Nanobody mutations at the interface with an Anoxybacillus CZB domain

Target, from a CZB domain-containing protein of Anoxybacillus: MIVGYETVRPEDVASHYQCRLGKWYFDEQTKKQLQGTPAYEKLNAPHERVHIAAKKAAEAYAKGDLKGAEAQLIELEQASIEVIRLIDELIEKVEKERTFETHLA

Starting binder, a 119-residue nanobody: EVQLLESGGGLVQPGGSLRLSCAASGRTSFLLYMAWFRQAPGKERELVSEIDIIGNAKYADSVKGRFTISRDNSKNTLYLQMNSLKPEDTAVYYCNASDALDFIGPEYWGQGTLVTVSS

The predicted pose of the binder on its target:
């Protein structure tokens, strides 16, 4: 899942702006719909942490610093868990609002 | 691991309608984007429509106004309502889904369902 960074060059690790989640997050339409929503607003920081940790793990592997790489993989896992939790929270809120609107119509 | 299974394809006359379904199974509901692609004989696979987890949809110009994509996150199911079908819409239609936490962009693909528009 998060292994394999020992074969990836640091410059090849995508930024959090360039991945699918980032493109969705920074899209104008997404911002218009979700700005002000706590889960959405909280999402950017741990998402950025995921990408920074991945890049730092790749950098550590390239230098032969296996302990440094391990520390960054731990950080990557922790940040990933937080991203998933926030996405689940966001989906639940969007689905709850859709259901509420249907009942009032 | 996610498995995608399409259904709803078939033979239809020009001007007709079909509704495609794609059931996602095997894991959690973190699929950020779901999409329909199609591939006509001898052509490259092309994006037909995509929809994100909050319901915002985008369409290829060739199907805009005729096709409607939707998803039901509670059932992990993707739909494509195809109206005013034309012979040019004849293709194998593929369901596609993208994980929210992909570092290289892992994608999942179904096996496809054939849509034939012919009189």
């Amino acid at each position: 899942m998060i292994v394999g960074y020992e074969t990836v060059r640091p410059e090849d690790v995508a930024s959090h702006y360039q991945c699918r989640l980032g493109k969705w997050y920074f899209d104008e339409q997404t911002k218009k719909q979700l700005q002000g929503t706590p889960a959405y607003e909280k999402l950017n920081a741990p998402h950025e942490r995921v990408h920074i940790a991945a890049k730092k793990a790749a950098e550590a592997y390239a230098k032969g610093d296996l302990k440094g790489a391990e520390a960054q993989l731990i950080e990557l896992e922790q940040a990933s868990i937080e991203v998933i939790r926030l996405i689940d929270e966001l989906i639940e809120k969007v689905e709850k609002e859709r259901t509420f609107e249907t009942h009032l119509a | 691991e996610v498995q995608l299974l399409e259904s709803g394809g078939g033979l239809v006359q020009p001007g007709g309608s079909l509704r495609l379904s794609c059931a996602a199974s095997g894991r959690t509901s973190f699929l950020l984007y779901m999409a329909w692609f199609r591939q006509a004989p001898g052509k490259e696979r092309e994006l037909v429509s995509e929809i994100d987890i909050i319901g915002n949809a985008k369409y290829a110009d060739s199907v805009k106004g005729r096709f409607t994509i939707s998803r039901d996150n509670s059932k992990n199911t993707l739909y494509l309502q195809m109206n005013s079908l034309k012979p040019e819409d004849t293709a194998v239609y593929y369901c596609n889904a993208s994980d929210a936490l992909d570092f290289i962009g892992p994608e999942y693909w179904g096996q496809g369902t054939l849509v034939t528009v012919s009189s």

The site is mostly helical. The binder's CDR1 and CDR2 gather around target Trp24, while CDR3 makes polar contacts with target Arg20 and reaches target Val50 and Ser80. Numbering is sequential along each chain, not by an antibody scheme, and all mutations are in the binder. Structures and binding changes alike are computed predictions, with nothing measured at the bench.

Step 1. F103V shrinks a CDR3 side chain that rests on target Val50. It is predicted to be harmless, and the starting design remains the current lead. The valine meets target Tyr5 and His51, and binder Ile104 reaches target Val8, perhaps offsetting two lost contacts with target Arg20.

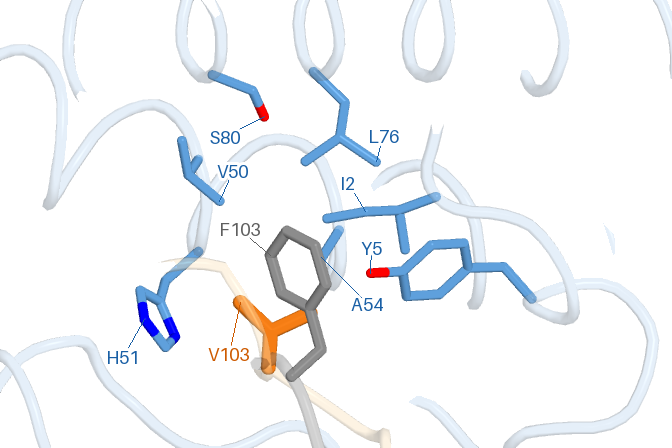
F103V, with the old side chain gray, the new one orange, and target residues including Tyr5, Val50 and His51 blue. Throughout, dashed lines are the polar contacts of just the one model drawn; the text goes by what most predictions agree on, which may be fewer bonds.

Step 2. D52H replaces a CDR2 aspartate that lies against target Trp24 and hydrogen-bonds to it. The variant comes out behind in the prediction and is dropped. It cannot be placed reliably on the target; possibly the ring cannot reproduce the short carboxylate's bond.

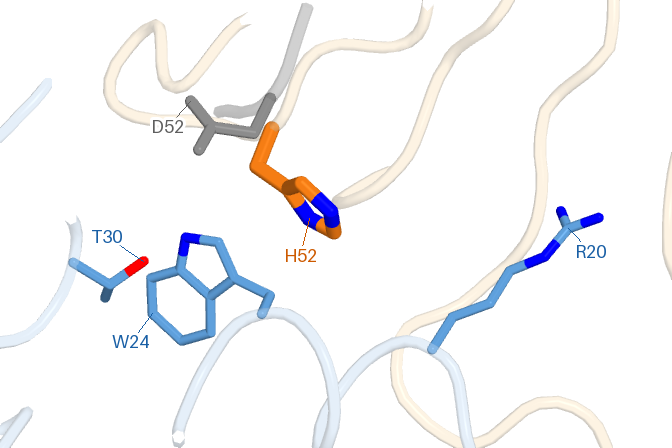
D52H beside target Arg20, Trp24 and Thr30.

Step 3. G105N adds a side chain to a CDR3 residue whose backbone hydrogen-bonds to target Arg20. A predicted gain makes this the current lead. The asparagine only grazes target Met1 and Ile2, while target Arg20 switches its salt bridge from binder Asp102 to framework Glu50. The benefit may therefore be indirect.

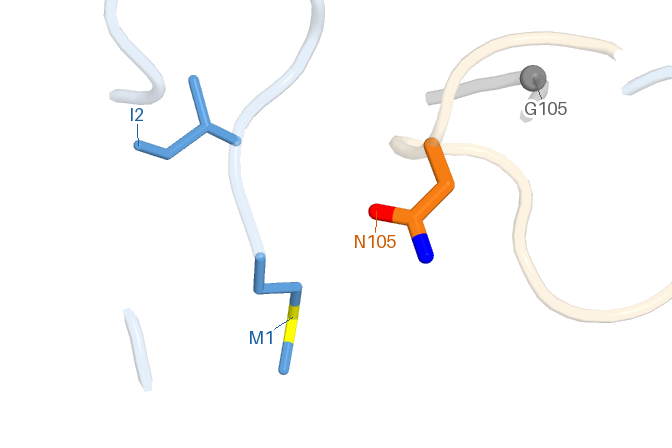
G105N near target Met1 and Ile2, with the old binder laid onto the new pose.

Step 4. D52K reverses the charge of the aspartate bonded to target Trp24. The predicted loss is large, and the aspartate stays. Again no trustworthy pose emerges. Together with step 2, this suggests that the indole NH needs a compact hydrogen-bond acceptor.

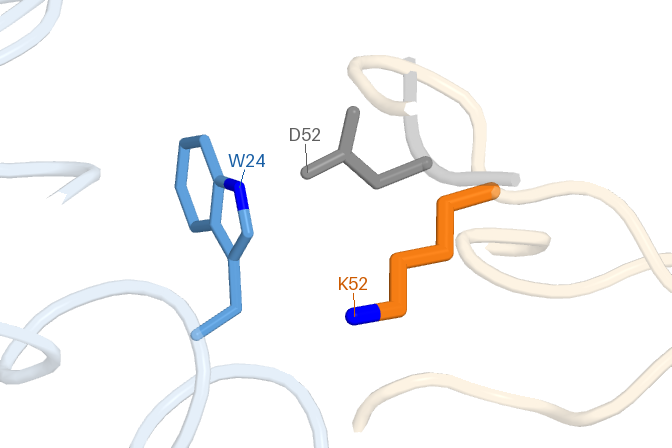
D52K beside target Trp24.

Step 5. I53Y and I54V change two CDR2 isoleucines, the first touching target Trp24 and Ile91, the second target Gln33, Leu34 and Val94. The pair is predicted to be harmful and is not kept. The tyrosine sits on target Val94, and the valine retains only target Gln33 and Leu34. Binder Phe30 gains target Ile87, but binder Asn73 loses target Ile91 and Glu95, and binder Leu101 leaves target Ser80. A poorer fit along that helix may be the cost.

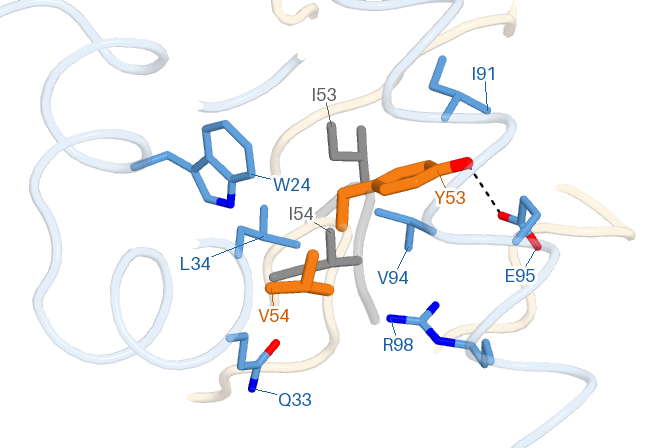
I53Y and I54V among target Trp24, Gln33, Leu34, Ile91 and Val94.

Step 6. E107D shortens a CDR3 acid that has no consistent partner on the target. The prediction is about level, so the current lead stands. The aspartate finds no partner either, which probably explains the indifference.

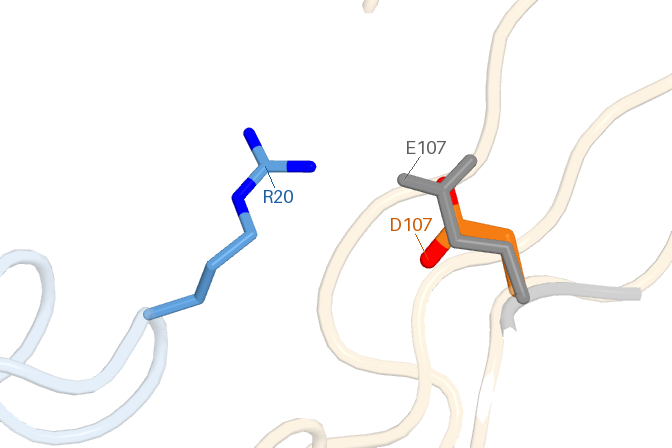
E107D with target Arg20.

Step 7. F103R puts a charge in place of the ring that now lies on target Val50, His51 and Ala54, and P106V replaces a proline that brushes target Ile2. The result is a predicted loss, and both are discarded. The arginine only skims target Asp12, Val13 and Ala14, and the valine makes no lasting contact. Lost nonpolar packing is a likely cause, though the two mutations are not separated.

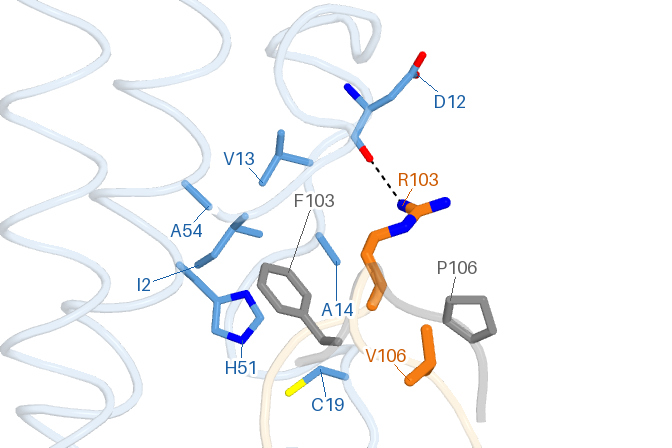
F103R and P106V with target Ile2, Asp12, Val13, Ala14, His51 and Ala54.

Step 8. F103K alone replaces the same ring on target Val50, His51 and Ala54. It falls behind the current lead in the prediction. The lysine settles on nothing, and binder Ile54 loses target Val94. Since valine is tolerated here, the trouble is probably a flexible, charged side chain facing a largely nonpolar patch.

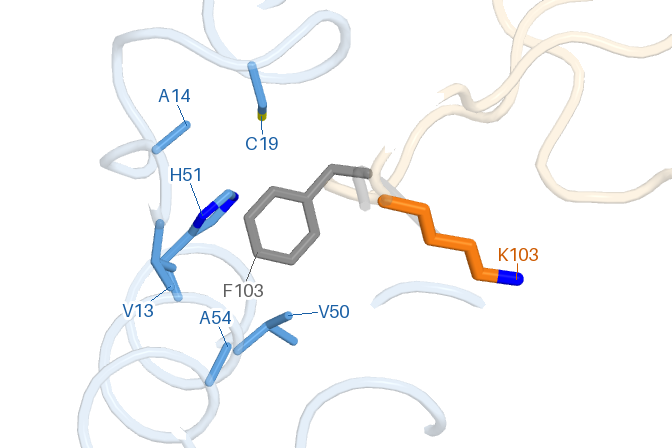
F103K with target Val50, His51 and Ala54.

Step 9. I53Y, I54V, F103V and I104L come together. The old CDR2 pair touches target Trp24, Gln33, Leu34, Ile91 and Val94; binder Phe103 covers the patch at target His51, and binder Ile104 grazes target Ile2. The combination comes out ahead in the prediction and becomes the current lead. The pose shifts: binder Tyr53 lies on target Arg20, Leu21 and Trp24, taking over the last two from CDR1, and binder Val54 meets target Trp24, Leu90 and Val94. In CDR3, Val103 touches target Tyr5, His51 and Ala54, Leu104 reaches target Tyr5 and Val8, and Asn96 bonds to target Arg20. Three of these mutations bring no gain in steps 1 and 5, so they may depend on both loops settling together. None can be credited alone.

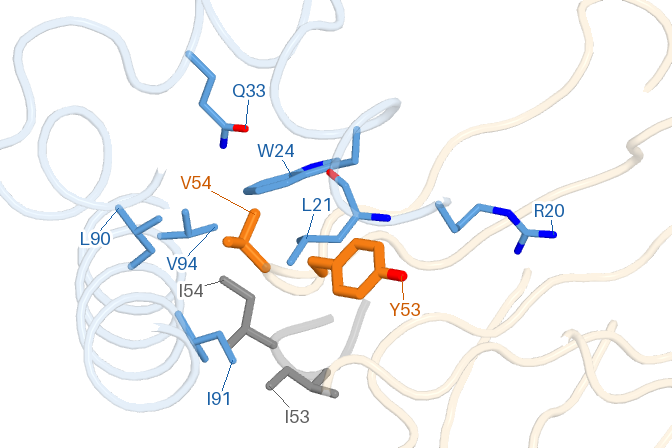
I53Y and I54V with target Arg20, Leu21, Trp24, Leu90 and Val94, the old binder laid onto the new pose.

Step 10. Y53F removes the hydroxyl from the ring on target Arg20, Leu21 and Trp24, and D99R reverses a CDR3 charge with no regular contact. A large predicted loss rules the pair out. The phenylalanine moves to target Trp24, Leu90 and Ile91, CDR1 returns to target Leu21 and Trp24, and binder Asn96 loses target Arg20. The hydroxyl may help hold the current lead's pose, although the new arginine, itself without a partner, could also contribute.

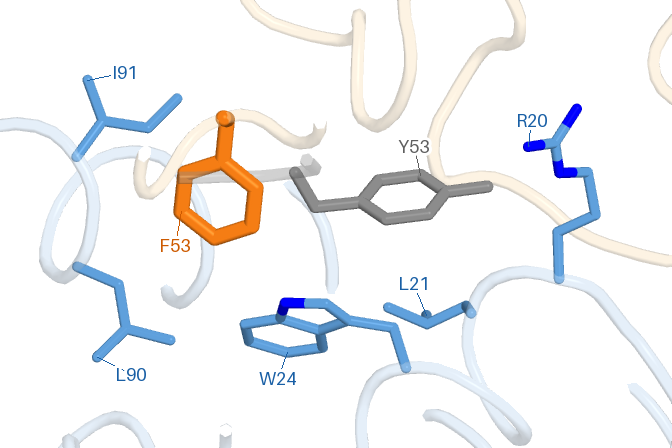
Y53F among target Arg20, Leu21, Trp24, Leu90 and Ile91.

Step 11. G55S, N56K, D102G and L104I span CDR2 and CDR3. The glycine backbone bonds to target Arg98, the asparagine bonds to target Gln33 and Arg98, the aspartate has no stable partner, and the leucine rests on target Tyr5 and Val8. The set is predicted to be very harmful and is dropped. With no reliable pose, contacts cannot explain why, though a lysine beside target Arg98 could be repelled.

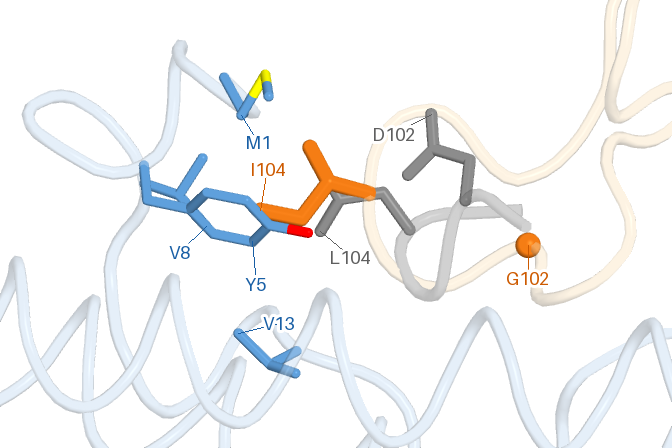
L104I and D102G with target Met1, Tyr5, Val8 and Val13.

Step 12. K58Y replaces a CDR2 lysine in only glancing contact with target Asp27 and Gln29. It comes out far behind in the prediction, so the lysine stays. The variant's placement is uncertain, and such light contacts do not account for so large an effect. Lost attraction to target Asp27 is one possibility.

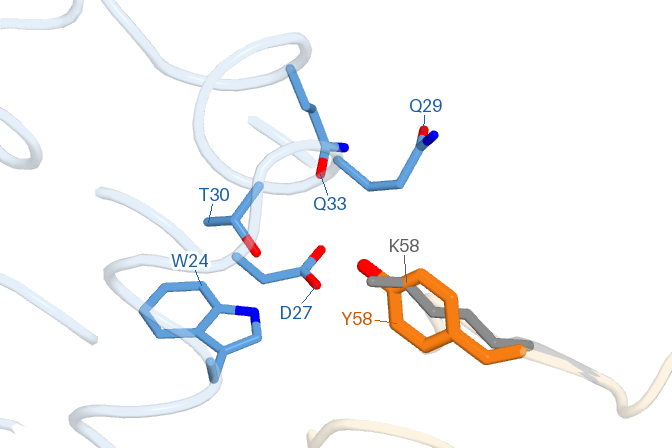
K58Y near target Asp27 and Gln29, with the variant laid onto the earlier design's pose.

Step 13. F30V replaces a CDR1 ring with no persistent contact, and L101V trims a CDR3 leucine lying on target Ser80 and Ile84. Together they are predicted to be helpful and join the current lead. Binder Val30 reaches target Ile84, binder Val101 adds target Val83, and the backbone of binder Val54 bonds to target Arg98. Smaller side chains may let the binder sit closer to this helix, though their shares are unknown.

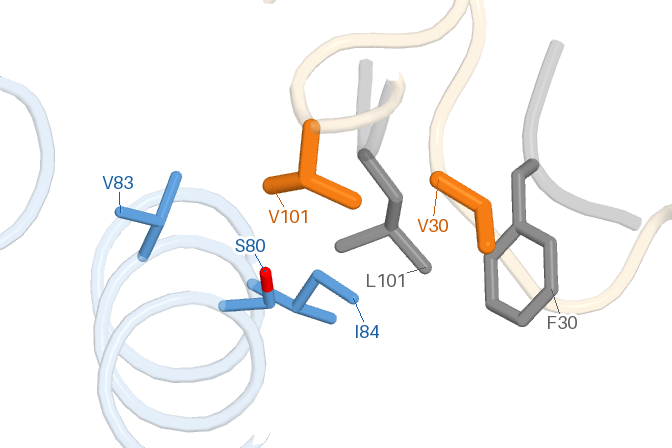
F30V and L101V with target Ser80, Val83 and Ile84.

Step 14. N56Y replaces the asparagine bonded to target Gln33 and Arg98, and V103I enlarges the valine on target Val50, His51 and Ala54. The prediction hardly moves, and neither is kept. The isoleucine covers the same patch, while the tyrosine leans on target Gln33 and Val94, perhaps trading hydrogen bonds for comparable packing.

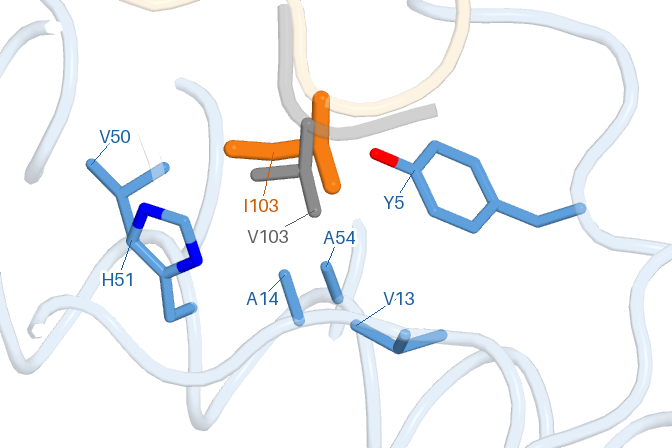
V103I with target Tyr5, Val50, His51 and Ala54.

Step 15. E107D is tried again, with the glutamate now in a salt bridge to target Arg20. It gives a predicted gain and is carried forward. The aspartate keeps the bridge, so no new contact explains the result. A shorter, less flexible acid may hold it better, an advantage unavailable in step 6, where there is no bridge.

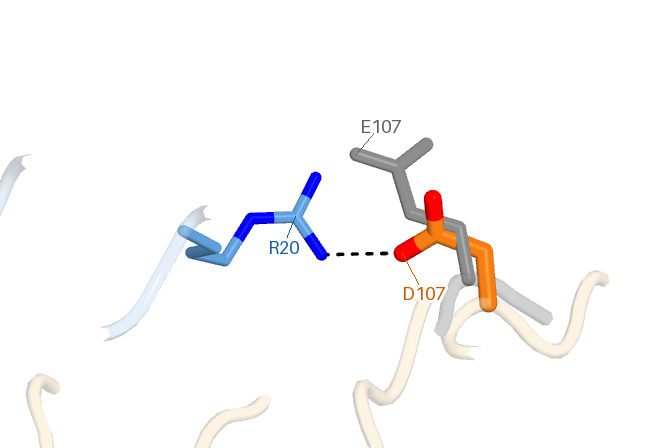
E107D beside target Arg20.

Step 16. Y53F comes with L104T, N105D and P106Y. The tyrosine lies on target Arg20, Leu21 and Trp24 and bonds to the Leu21 backbone. The leucine covers target Gly4, Tyr5 and Val8, the asparagine touches target Ile2 and bonds to the backbone of target Val3, and the proline has no regular partner. The variant lands far behind in the prediction and is discarded. The pose shifts, and the phenylalanine again slides toward target Leu90 and Ile91. Binder Thr104 only brushes target Val8, binder Asp105 moves to target Cys19 and Arg20, binder Tyr106 stays unengaged, and binder Gly55 and Asn56 lose target Arg98. The echo of step 10 points to the hydroxyl, but Y53F is never tested alone.

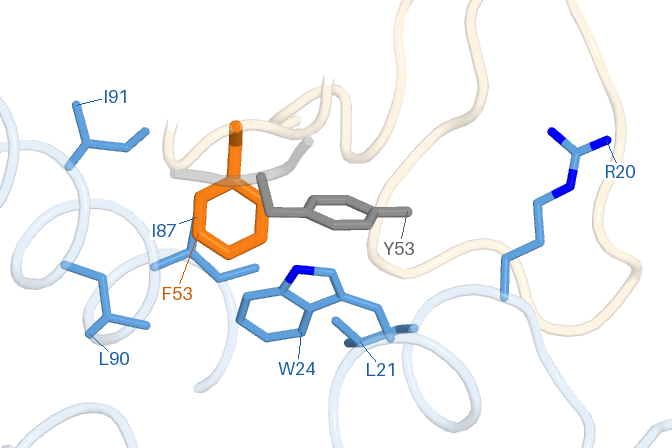
Y53F among target Arg20, Leu21, Trp24, Ile87, Leu90 and Ile91.

Step 17. G55Q adds a side chain to the glycine whose backbone bonds to target Arg98. It is predicted to be harmless, with no gain, and the current lead stands. The glutamine rests on target Ile91, which may make up for the lost bond.

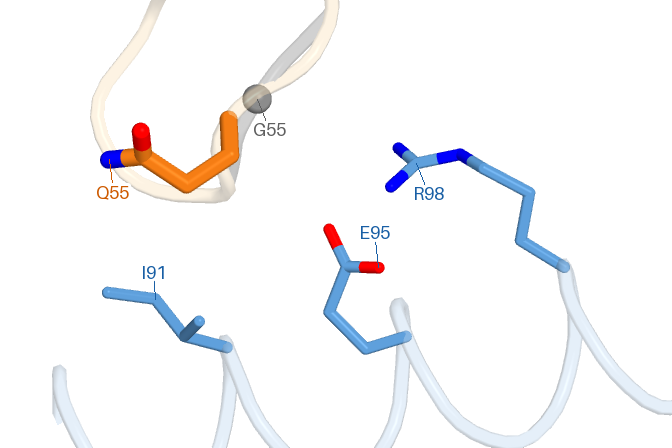
G55Q with target Ile91, Glu95 and Arg98.

The best design is the one from step 15, carrying F30V, I53Y, I54V, L101V, F103V, I104L, G105N and E107D. It comes out far ahead of the start in the prediction, with a confidently modelled interface.

Final binder: EVQLLESGGGLVQPGGSLRLSCAASGRTSVLLYMAWFRQAPGKERELVSEIDYVGNAKYADSVKGRFTISRDNSKNTLYLQMNSLKPEDTAVYYCNASDAVDVLNPDYWGQGTLVTVSS

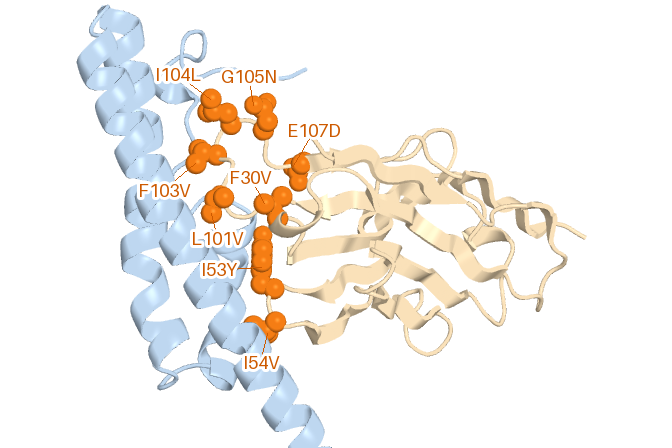
The final complex, with the target pale blue, the binder pale orange and side chains that differ from the start as orange spheres.

The predictions favor a binder centered on target Arg20 and Trp24. In CDR2 that means Asp52 bonding to the tryptophan, Tyr53 covering both residues and bonding to the backbone of target Leu21, and a compact nonpolar Val54. The last two pay off only alongside changes in CDR3. Binder Asn96, Ser98 and the short acid Asp107 supply polar partners for the arginine.

Around this center, the favored CDR3 has Val101 against target Val83 and Ile84, a nonpolar residue at 103 by target Val50, Leu104 on target Tyr5 and Val8, and Asn105 along the target's N-terminal backbone. Binder Gly55 and Asn56 bond to target Arg98 but tolerate some uncharged replacements. The predictions argue against histidine or lysine at binder position 52, positive charge at 103, tyrosine in place of Lys58 and, less certainly, removing the hydroxyl of Tyr53.